Client: The target is the bacterial UPF0235 protein E6K71_10640: MRLKLRVTPKSRADEIVGMREDGALHVRVSAAPESGKANDAVIRLLRQVLGLPGSAVRLKAGASSRDKWVELDGIDAAELTRRLGTDRT

My starting antibody Fv is: VH: QVQLQQPGAELVKPGASVRLSCKASGYTFEDYAIYWVRQRPGQGLQSIGGIYLELDLKNFNERFKTKATLTVDKSSSIAYLQLNSLTSEDSAVYYCTRTGNPSPDSRDYYWGQGTLVTVSA VL: DIQMTQTTSSLSASLGDRVTISCRASQDIDDELNWYQQKPDGTVKLLIYYANNLQSGVSSRFSGSGSGTDYSLTIKNLEQEDIATYFCQQLYQTSSTFGGGTKLEIK

Modelled complex:
């Protein structure tokens, strides 16, 4: 499935903030944006929070943008929502 | 052409409930979020909450968790906002908005024309 | 919640003027700010997203600026069609908040 992201780099911590009113999941990472470090941190955070293997989270668009799309394997919308709600409480 | 069609006005009595509709057309309904905002007379805008159809997820502003119920009819492309236990403080214009984007390179925000809800004895 | 303050509630200007409308956040919102125009008939249109990006189809007479807690909308060469209320919205938090609005009138 596809997940829309809004990414804030150079934050105090790596965290999932929540769903924005524009329909993107807001994610903060401490990594700087250069050299793909923020992208790697985002992928790592999503793997940890969603309990997915490394190959199950792939960046599909927005490599050089704060607005990104990732593709998630092995999870549907209902399961994604349940796991995100648990980690954001 | 993206359109969010809302009825123009609703007149209701205190203590009643009302269900406001927002009929979407001109796009794939399930690809975007629908969010609701109210504007009381002479005041600013307040976010009520939204339905993120791609994720089957609802989110409410804390102030509206018991006041409002959000639902959709996917087959008819209609979003609904139900308001409960109405008082005169609920008299406002209620807007639905389609928020979000289909890709990182676009921003597509659309607002309905709003429904004027008047709560009067 | 992050409070958004538009200190000026009403502004009068002449055709052709350059006007600036201010918006202040109670904390740093990292440019996560939209500007909207609400016409007298209630129609709302997005003008500026992410503090300084002009929305497609919006006149280049509009521009956004600012960072951190202080943001501004500028309208150059004021036209009759610019009579409206302008409000900002922060999207930094999951529950967004709006400024109180600035009503623009033509003398």
């Amino acid at each position: 499935m596809r997940l829309k992201l809004r990414v804030t780099p150079k934050s105090r911590a790596d965290e999932i903030v929540g769903m924005r009113e524009d329909g993107a999941l807001h994610v903060r990472v401490s990594a700087a944006p250069e050299s793909g470090k923020a992208n790697d941190a985002v992928i790592r955070l999503l793997r940890q929070v969603l309990g997915l293997p490394g190959s199950a989270v792939r960046l599909k668009a927005g490599a050089s943008s704060r607005d990104k799309w990732v593709e998630l394997d092995g999870i549907d919308a209902a399961e994604l929502t349940r796991r995100l709600g648990t980690d954001r409480t | 052409q993206v359109q969010l069609q809302q009825p123009g006005a609703e007149l209701v009595k205190p203590g009643a409930s009302v269900r406001l509709s927002c009929k979407a057309s001109g796009y794939t309904f399930e690809d975007y979020a629908i969010y609701w905002v109210r504007q009381r007379p002479g005041q600013g805008l307040q976010s009520i909450g939204g339905i993120y159809l791609e994720l089957d997820l609802k989110n409410f502003n804390e102030r509206f968790k018991t006041k409002a119920t959000l639902t959709v009819d996917k087959s008819s492309s209609i979003a609904y906002l139900q308001l409960n236990s109405l008082t005169s403080e609920d008299s406002a214009v209620y807007y639905c908005t389609r928020t979000g984007n289909p890709s990182p390179d676009s921003r597509d925000y659309y607002w309905g024309q709003g429904t004027l809800v008047t709560v009067s004895a | 919640d992050i409070q958004m303050t538009q200190t000026t509630s009403s502004l009068s200007a002449s055709l052709g003027d350059r006007v600036t409308i201010s918006c202040r956040a109670s904390q740093d919102i990292d440019d996560e700010l939209n500007w909207y125009q609400q016409k007298p008939d209630g129609t709302v249109k997005l003008l500026i997203y992410y503090a300084n990006n002009l929305q497609s189809g919006v006149s280049s007479r509009f521009s956004g600026s600012g960072s951190g807690t202080d943001y501004s909308l500028t309208i150059k060469n004021l036209e009759q069609e610019d009579i409206a209320t302008y409000f900002c919205q922060q999207l930094y938090q999951t529950s967004s908040t709006f400024g109180g609005g600035t009503k623009l009138e033509i003398k």

Consultant: Every structure and effect on binding here comes from computation rather than experiment.

Client: Numbering each chain sequentially, take heavy-chain Y35->D + S103->A with light-chain D30->Y + Y92->F. The original residues meet target E21, W69, R66 and R28, respectively. Is this variant predicted to bind less effectively?

Consultant: Yes, much less, and its position on the target is uncertain. Placing an acid near target E21 could be costly, as could losing the salt bridge to R66, but the mutations cannot be judged separately.

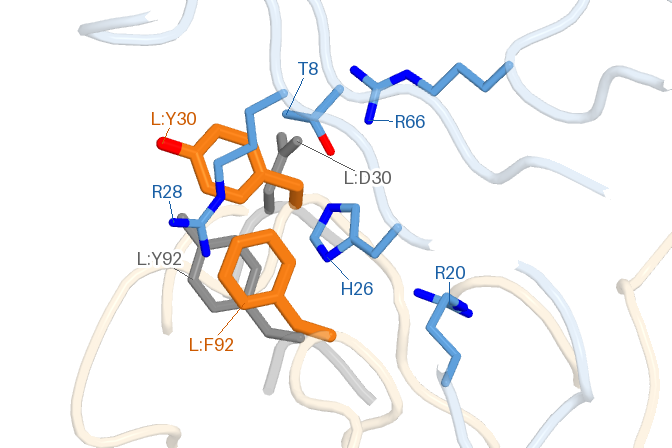
Light-chain Y92->F + D30->Y overlaid on the earlier pose near target R28 and R66, with old side chains gray, new ones orange and target residues blue. In every panel, a dashed line is a polar contact in that particular model; the text counts only contacts that most of the models share.

Client: Briefly, light-chain Y50->L + Y92->F and binding? Y50 lies against target R6 and hydrogen-bonds to D67; Y92 hydrogen-bonds to target R28.

Consultant: They impair predicted binding, and no reliable arrangement emerges. Both remove hydroxyls, which may matter on this charged surface.

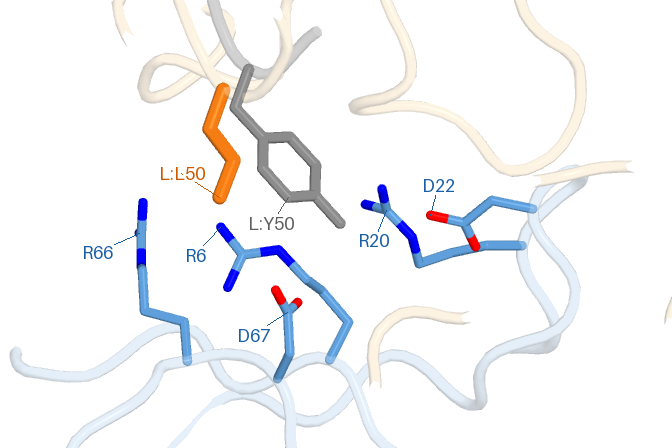
Light-chain Y50->L with target R6 and D67.

Client: Next, heavy-chain Y52->W + L55->R + D56->E with light-chain T94->W. Y52 and L55 rest on target M19, T94 on G18, and D56 has no stable partner. Does this at least match the working design?

Consultant: No, it is predicted to fall short, with its docking unresolved. Added bulk and charge may suit the nonpolar patch around target M19 poorly.

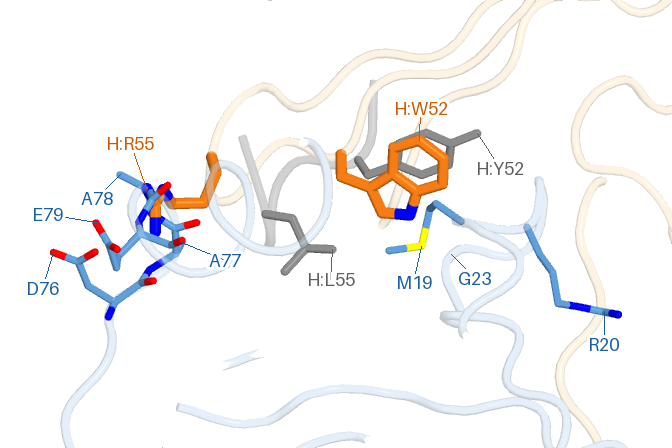
Heavy-chain L55->R + Y52->W overlaid on the earlier pose near target M19 and G23.

Client: Does heavy-chain G100->K + light-chain Y92->H weaken binding? G100 grazes target D22, and Y92 lies against target R28.

Consultant: Yes, greatly, in the prediction, which settles on no dependable complex. Lysine might complement target D22 in charge, but a glycine site in CDR-H3 may lack room for it. Disturbing the R28 contact could also contribute.

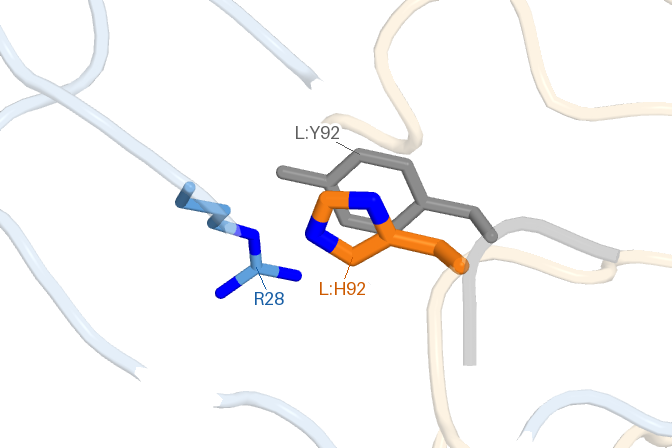
Light-chain Y92->H with target R28.

Client: What about heavy-chain G100->M + light-chain Y50->F, at the edge of target D22 and against R6 and D67, respectively?

Consultant: Modelled binding suffers, and the placement is unclear. Phenylalanine keeps the ring but cannot hydrogen-bond to target D67, while methionine may strain the loop. Either could be responsible.

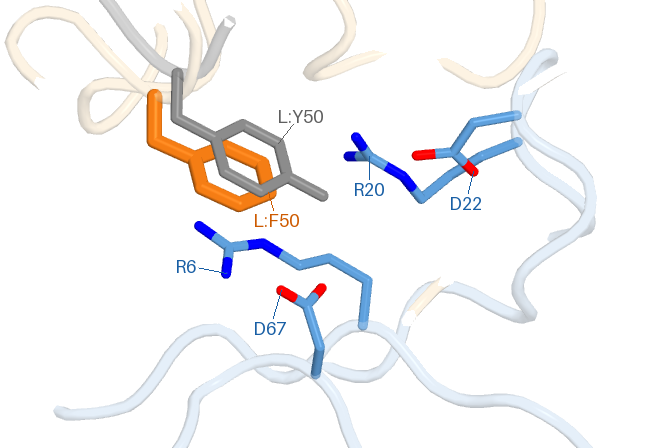
Light-chain Y50->F with target R6 and D67.

Client: Does heavy-chain N59->D + G100->S + S103->T with light-chain D30->Y hold up? N59 and G100 brush target M19 and D22, S103 touches W69, and D30 pairs with R66.

Consultant: No, it is predicted to fall far short, without a trustworthy pose. It repeats two features of earlier setbacks, losing glycine at heavy-chain 100 and the acid facing target R66, though neither is isolated.

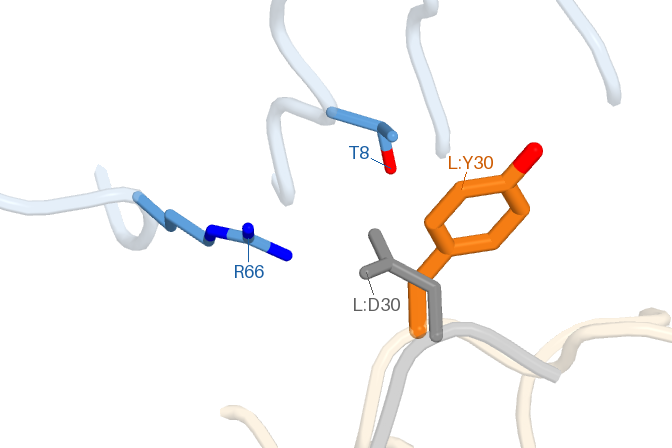
Light-chain D30->Y overlaid on the earlier pose near target T8 and R66.

Client: Heavy-chain R107 forms a salt bridge with target D67 but sits near the positive R6. Does R107->L make the binder less effective?

Consultant: Yes, far less by prediction, and the binding mode becomes uncertain. With just one mutation, the likely lesson is that the salt bridge outweighs the nearby repulsion.

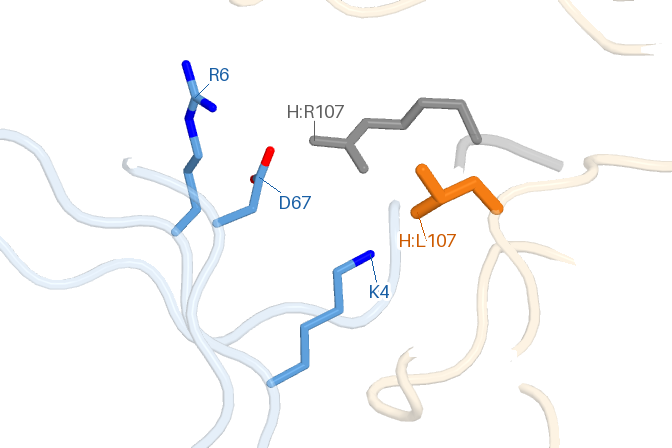
Heavy-chain R107->L with target K4, R6 and D67.

Client: And heavy-chain Y109->P with light-chain D30->W + E32->Y + L91->Y? Y109 skims target D22, the two acids pair with target R66, R6 and R20, and L91's backbone bonds to R20.

Consultant: Predicted binding drops sharply, with no clear fit. Replacing both CDR-L1 acids with aromatics probably leaves the target's arginines poorly compensated, although the other mutations may contribute.

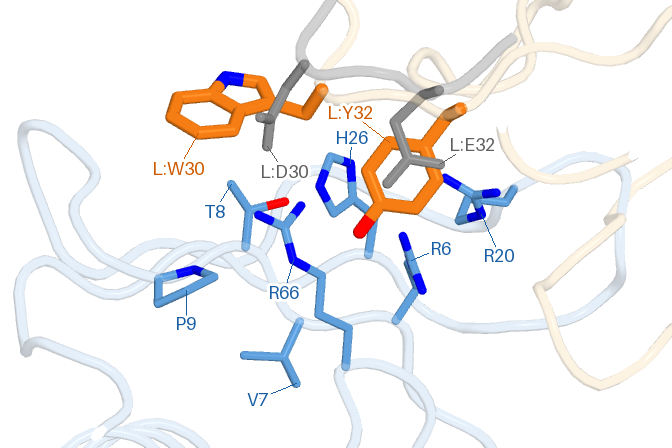
Light-chain E32->Y + D30->W overlaid on the earlier pose near target R6, R20 and R66.

Client: Light-chain E32 bridges target R6 and R20. I need something at least as good as the working design, still the starting one. Does E32->D clear that bar?

Consultant: Yes, the prediction puts it ahead, so it becomes the working design. The shorter acid keeps only the R20 salt bridge. Elsewhere, heavy-chain I51 and D56 gain contacts with target T89, while heavy-chain T99 leaves D22. The benefit may reflect the antibody settling differently, since the local contacts do not explain it.

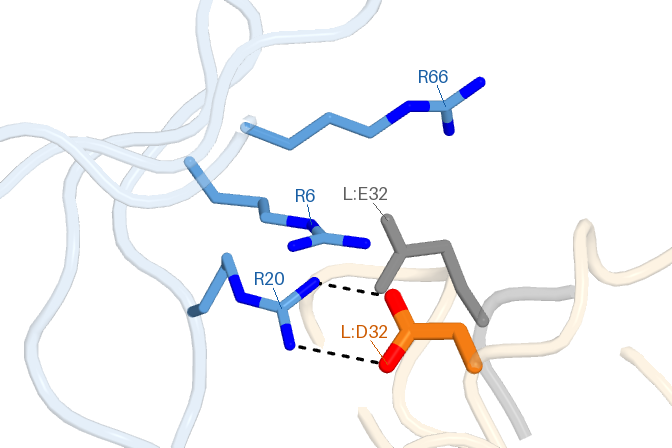
Light-chain E32->D with target R6, R20 and R66.

Client: Is heavy-chain N101->I + D105->G less effective? N101's backbone bonds to target K4. D105 hydrogen-bonds to target S65 and, through its backbone, to the similarly charged D67.

Consultant: No, it is predicted to be more effective, and both mutations are kept. Both backbone bonds survive, I101 adds packing on target A24, and heavy-chain R107 now leans on D22. Glycine gives up the S65 bond but removes an acid beside D67. Extra nonpolar contact and reduced repulsion plausibly help, in unknown shares.

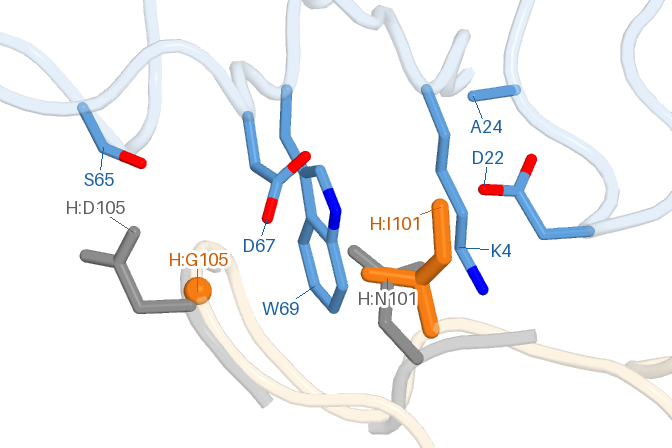
Heavy-chain N101->I + D105->G with target K4, A24, S65 and D67.

Client: Briefly, heavy-chain D56->G + K58->W + P104->N + R107->K? D56 and K58 lie by the target's C-terminus, P104 nestles against target A61, G62, D67 and W69, and R107 bridges D22 and D67.

Consultant: They badly impair modelled binding. N104 holds no lasting contact, K107 retains the D22 salt bridge but not the one to D67, and heavy-chain G105 loses its D67 bond. CDR-H3 seems to release that patch, though no single mutation can be blamed.

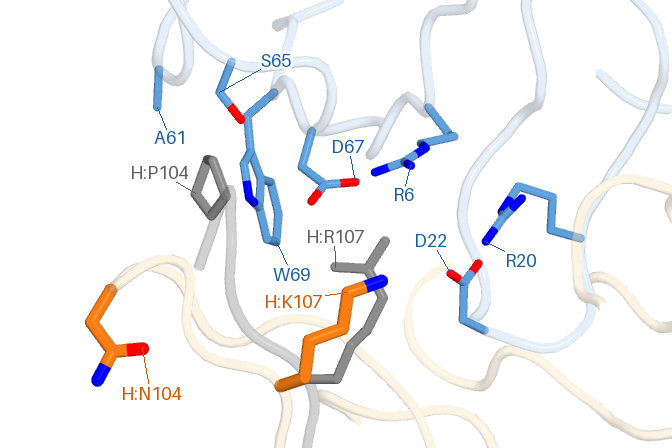
Heavy-chain R107->K + P104->N with target D22, A61, D67 and W69.

Client: Does heavy-chain Y52->I + P102->V match the working design? Y52 covers target M19, R20 and G23 and hydrogen-bonds to R20's backbone; P102 only brushes target W69.

Consultant: No, it is expected to bind less well. I52 keeps M19 and G23 but loses R20, V102 remains peripheral, and heavy-chain I101 slips off target A24. The missing hydrogen bond or a looser CDR-H3 may be the cause.

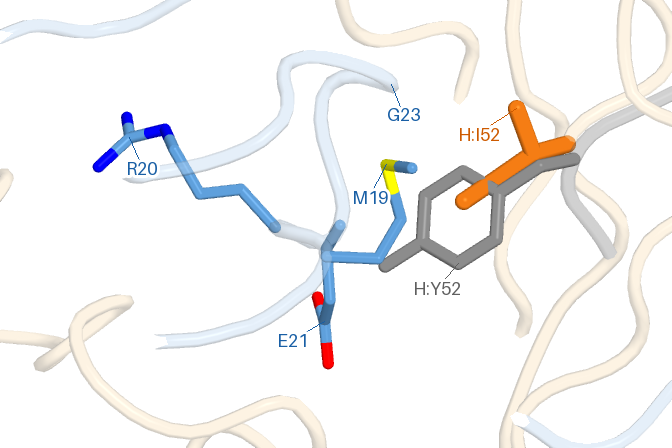
Heavy-chain Y52->I with target M19, R20 and G23.

Client: Does heavy-chain Y52->E + light-chain Q89->R reduce binding? That replaces the same tyrosine, plus a glutamine just within reach of target E21.

Consultant: No, predicted binding is about equal, and the working design stays. E52 touches only target M19, while R89 forms a salt bridge with E21. That new pair may offset the lost contacts, so the tyrosine appears replaceable in some settings.

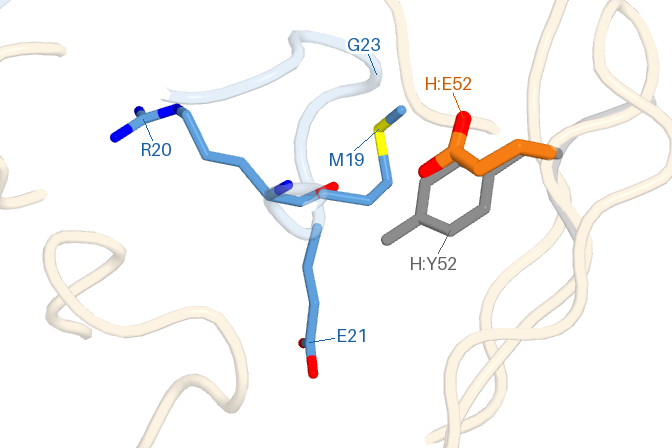
Heavy-chain Y52->E with target M19, R20 and E21.

Client: How about heavy-chain L55->I + light-chain D32->E? L55 rests on target M19, and D32 pairs with target R20.

Consultant: There is little predicted effect, and neither is kept. I55 adds target L80 and E32 reaches R6, R20 and R66, but heavy-chain L57 loses target T86 and D87. Extra salt bridges need not bring a gain, and either acid seems workable here.

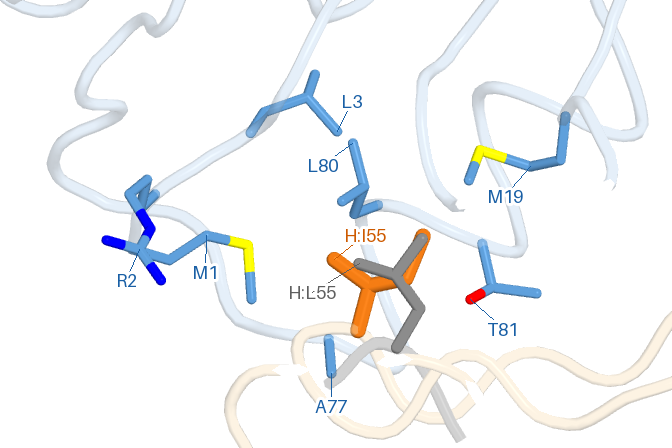
Heavy-chain L55->I with target M19 and L80.

Client: Light-chain Q55, in CDR-L2, has no persistent target contact. Does Q55->H clear the bar?

Consultant: It roughly matches the working design in the prediction, without replacing it. Histidine finds no partner either, which probably explains the tie.

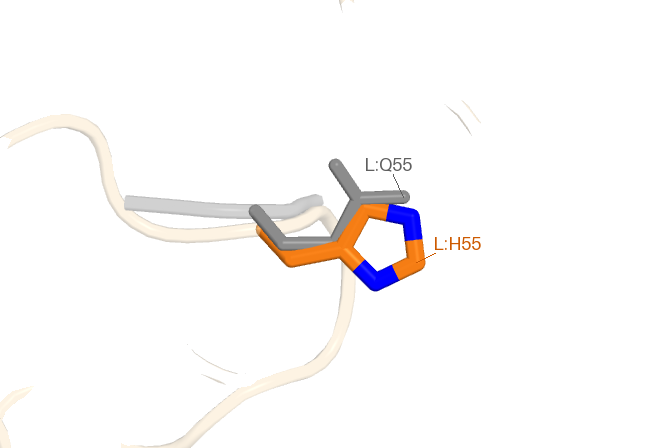
Light-chain Q55->H, with no target residue close enough to draw.

Client: Is heavy-chain A33->S + N59->K with light-chain Q55->H + L91->S less effective? A33 and Q55 have no regular partners, N59 grazes target M19, and L91's backbone bonds to target R20.

Consultant: No, computed binding improves, and all four enter the working design. S33 just reaches target G23, K59 still grazes M19, and S91 keeps the backbone bond. These contacts offer no clear explanation. Q55->H was neutral alone, so the gain probably involves the others.

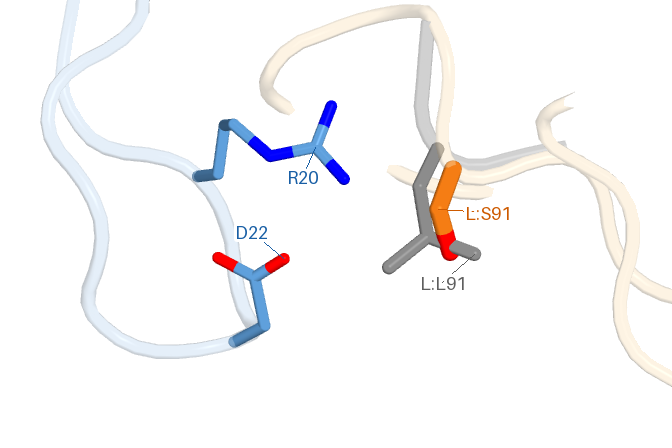
Light-chain L91->S with target R20 and D22.

Client: What does heavy-chain R107->L do in this background? The arginine bridges target D22 and D67, close to the positive R6 and R20.

Consultant: It lowers predicted binding. Leucine still touches target D22 but forms neither salt bridge, and light-chain Y50 trades its hydrogen bonds with R6 and R20 for one with D67. As before, pairing with the acid appears worth the repulsion.

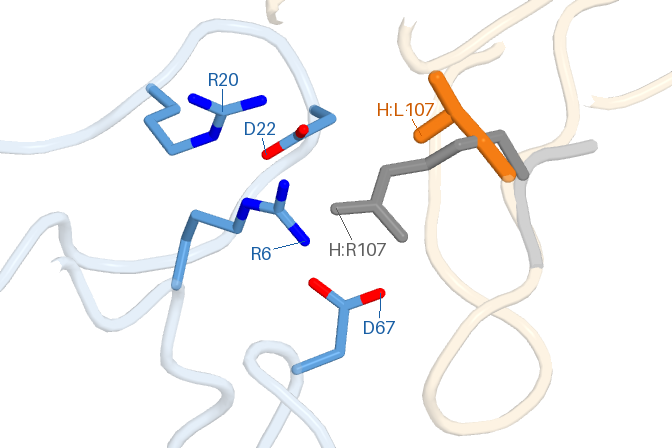
Heavy-chain R107->L with target R6, R20, D22 and D67.

Client: Heavy-chain S106 makes only glancing contact with target D67. Does S106->I at least equal the working design?

Consultant: Yes, the prediction is about level, and it is not adopted. Isoleucine stays just as marginal, so its extra surface probably goes unused.

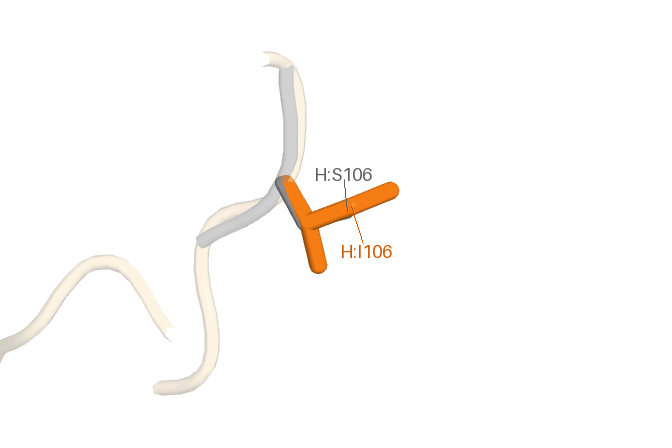
Heavy-chain S106->I, with no target residue close enough to draw.

Client: Which design is best overall?

Consultant: The one carrying heavy-chain A33->S + N59->K + N101->I + D105->G and light-chain E32->D + Q55->H + L91->S. It is predicted to bind far better than the start, with a confidently modelled interface: VH: QVQLQQPGAELVKPGASVRLSCKASGYTFEDYSIYWVRQRPGQGLQSIGGIYLELDLKKFNERFKTKATLTVDKSSSIAYLQLNSLTSEDSAVYYCTRTGIPSPGSRDYYWGQGTLVTVSA VL: DIQMTQTTSSLSASLGDRVTISCRASQDIDDDLNWYQQKPDGTVKLLIYYANNLHSGVSSRFSGSGSGTDYSLTIKNLEQEDIATYFCQQSYQTSSTFGGGTKLEIK

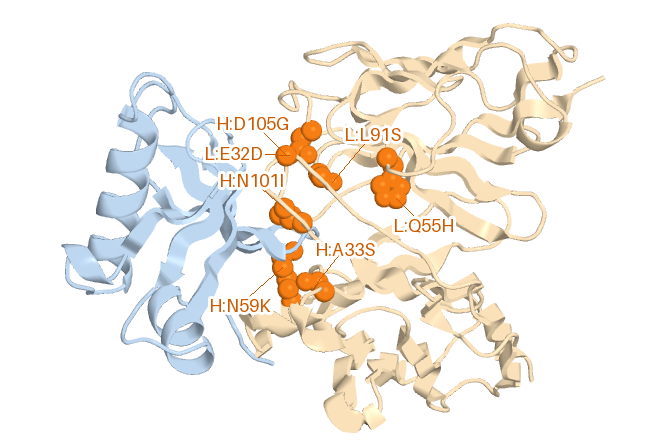
The final complex, with the target pale blue, the binder pale orange and mutated side chains as orange spheres.

Client: What does this target want from a binder?

Consultant: The predictions favor matched charges. Arginine at heavy-chain 107, facing target D22 and D67, has the most direct support. Acids at light-chain 30 and 32 meet target R66 and R20, and heavy-chain E54 meets target R2 and K4. Light-chain Y50 offers a ring and hydroxyl to the arginines, while heavy-chain S47 and light-chain S96 hydrogen-bond to target E21.

They also favor nonpolar packing: heavy-chain Y52, L55 and L57 around target M19, I101 on A24, and P104 on A61 and W69, with glycine beside it at 105.

They argue against leucine at heavy-chain 107. On weaker evidence from combined mutations, they also discourage aromatics in place of the CDR-L1 acids, removing the hydroxyl of light-chain Y50, and replacing heavy-chain G100 or P104.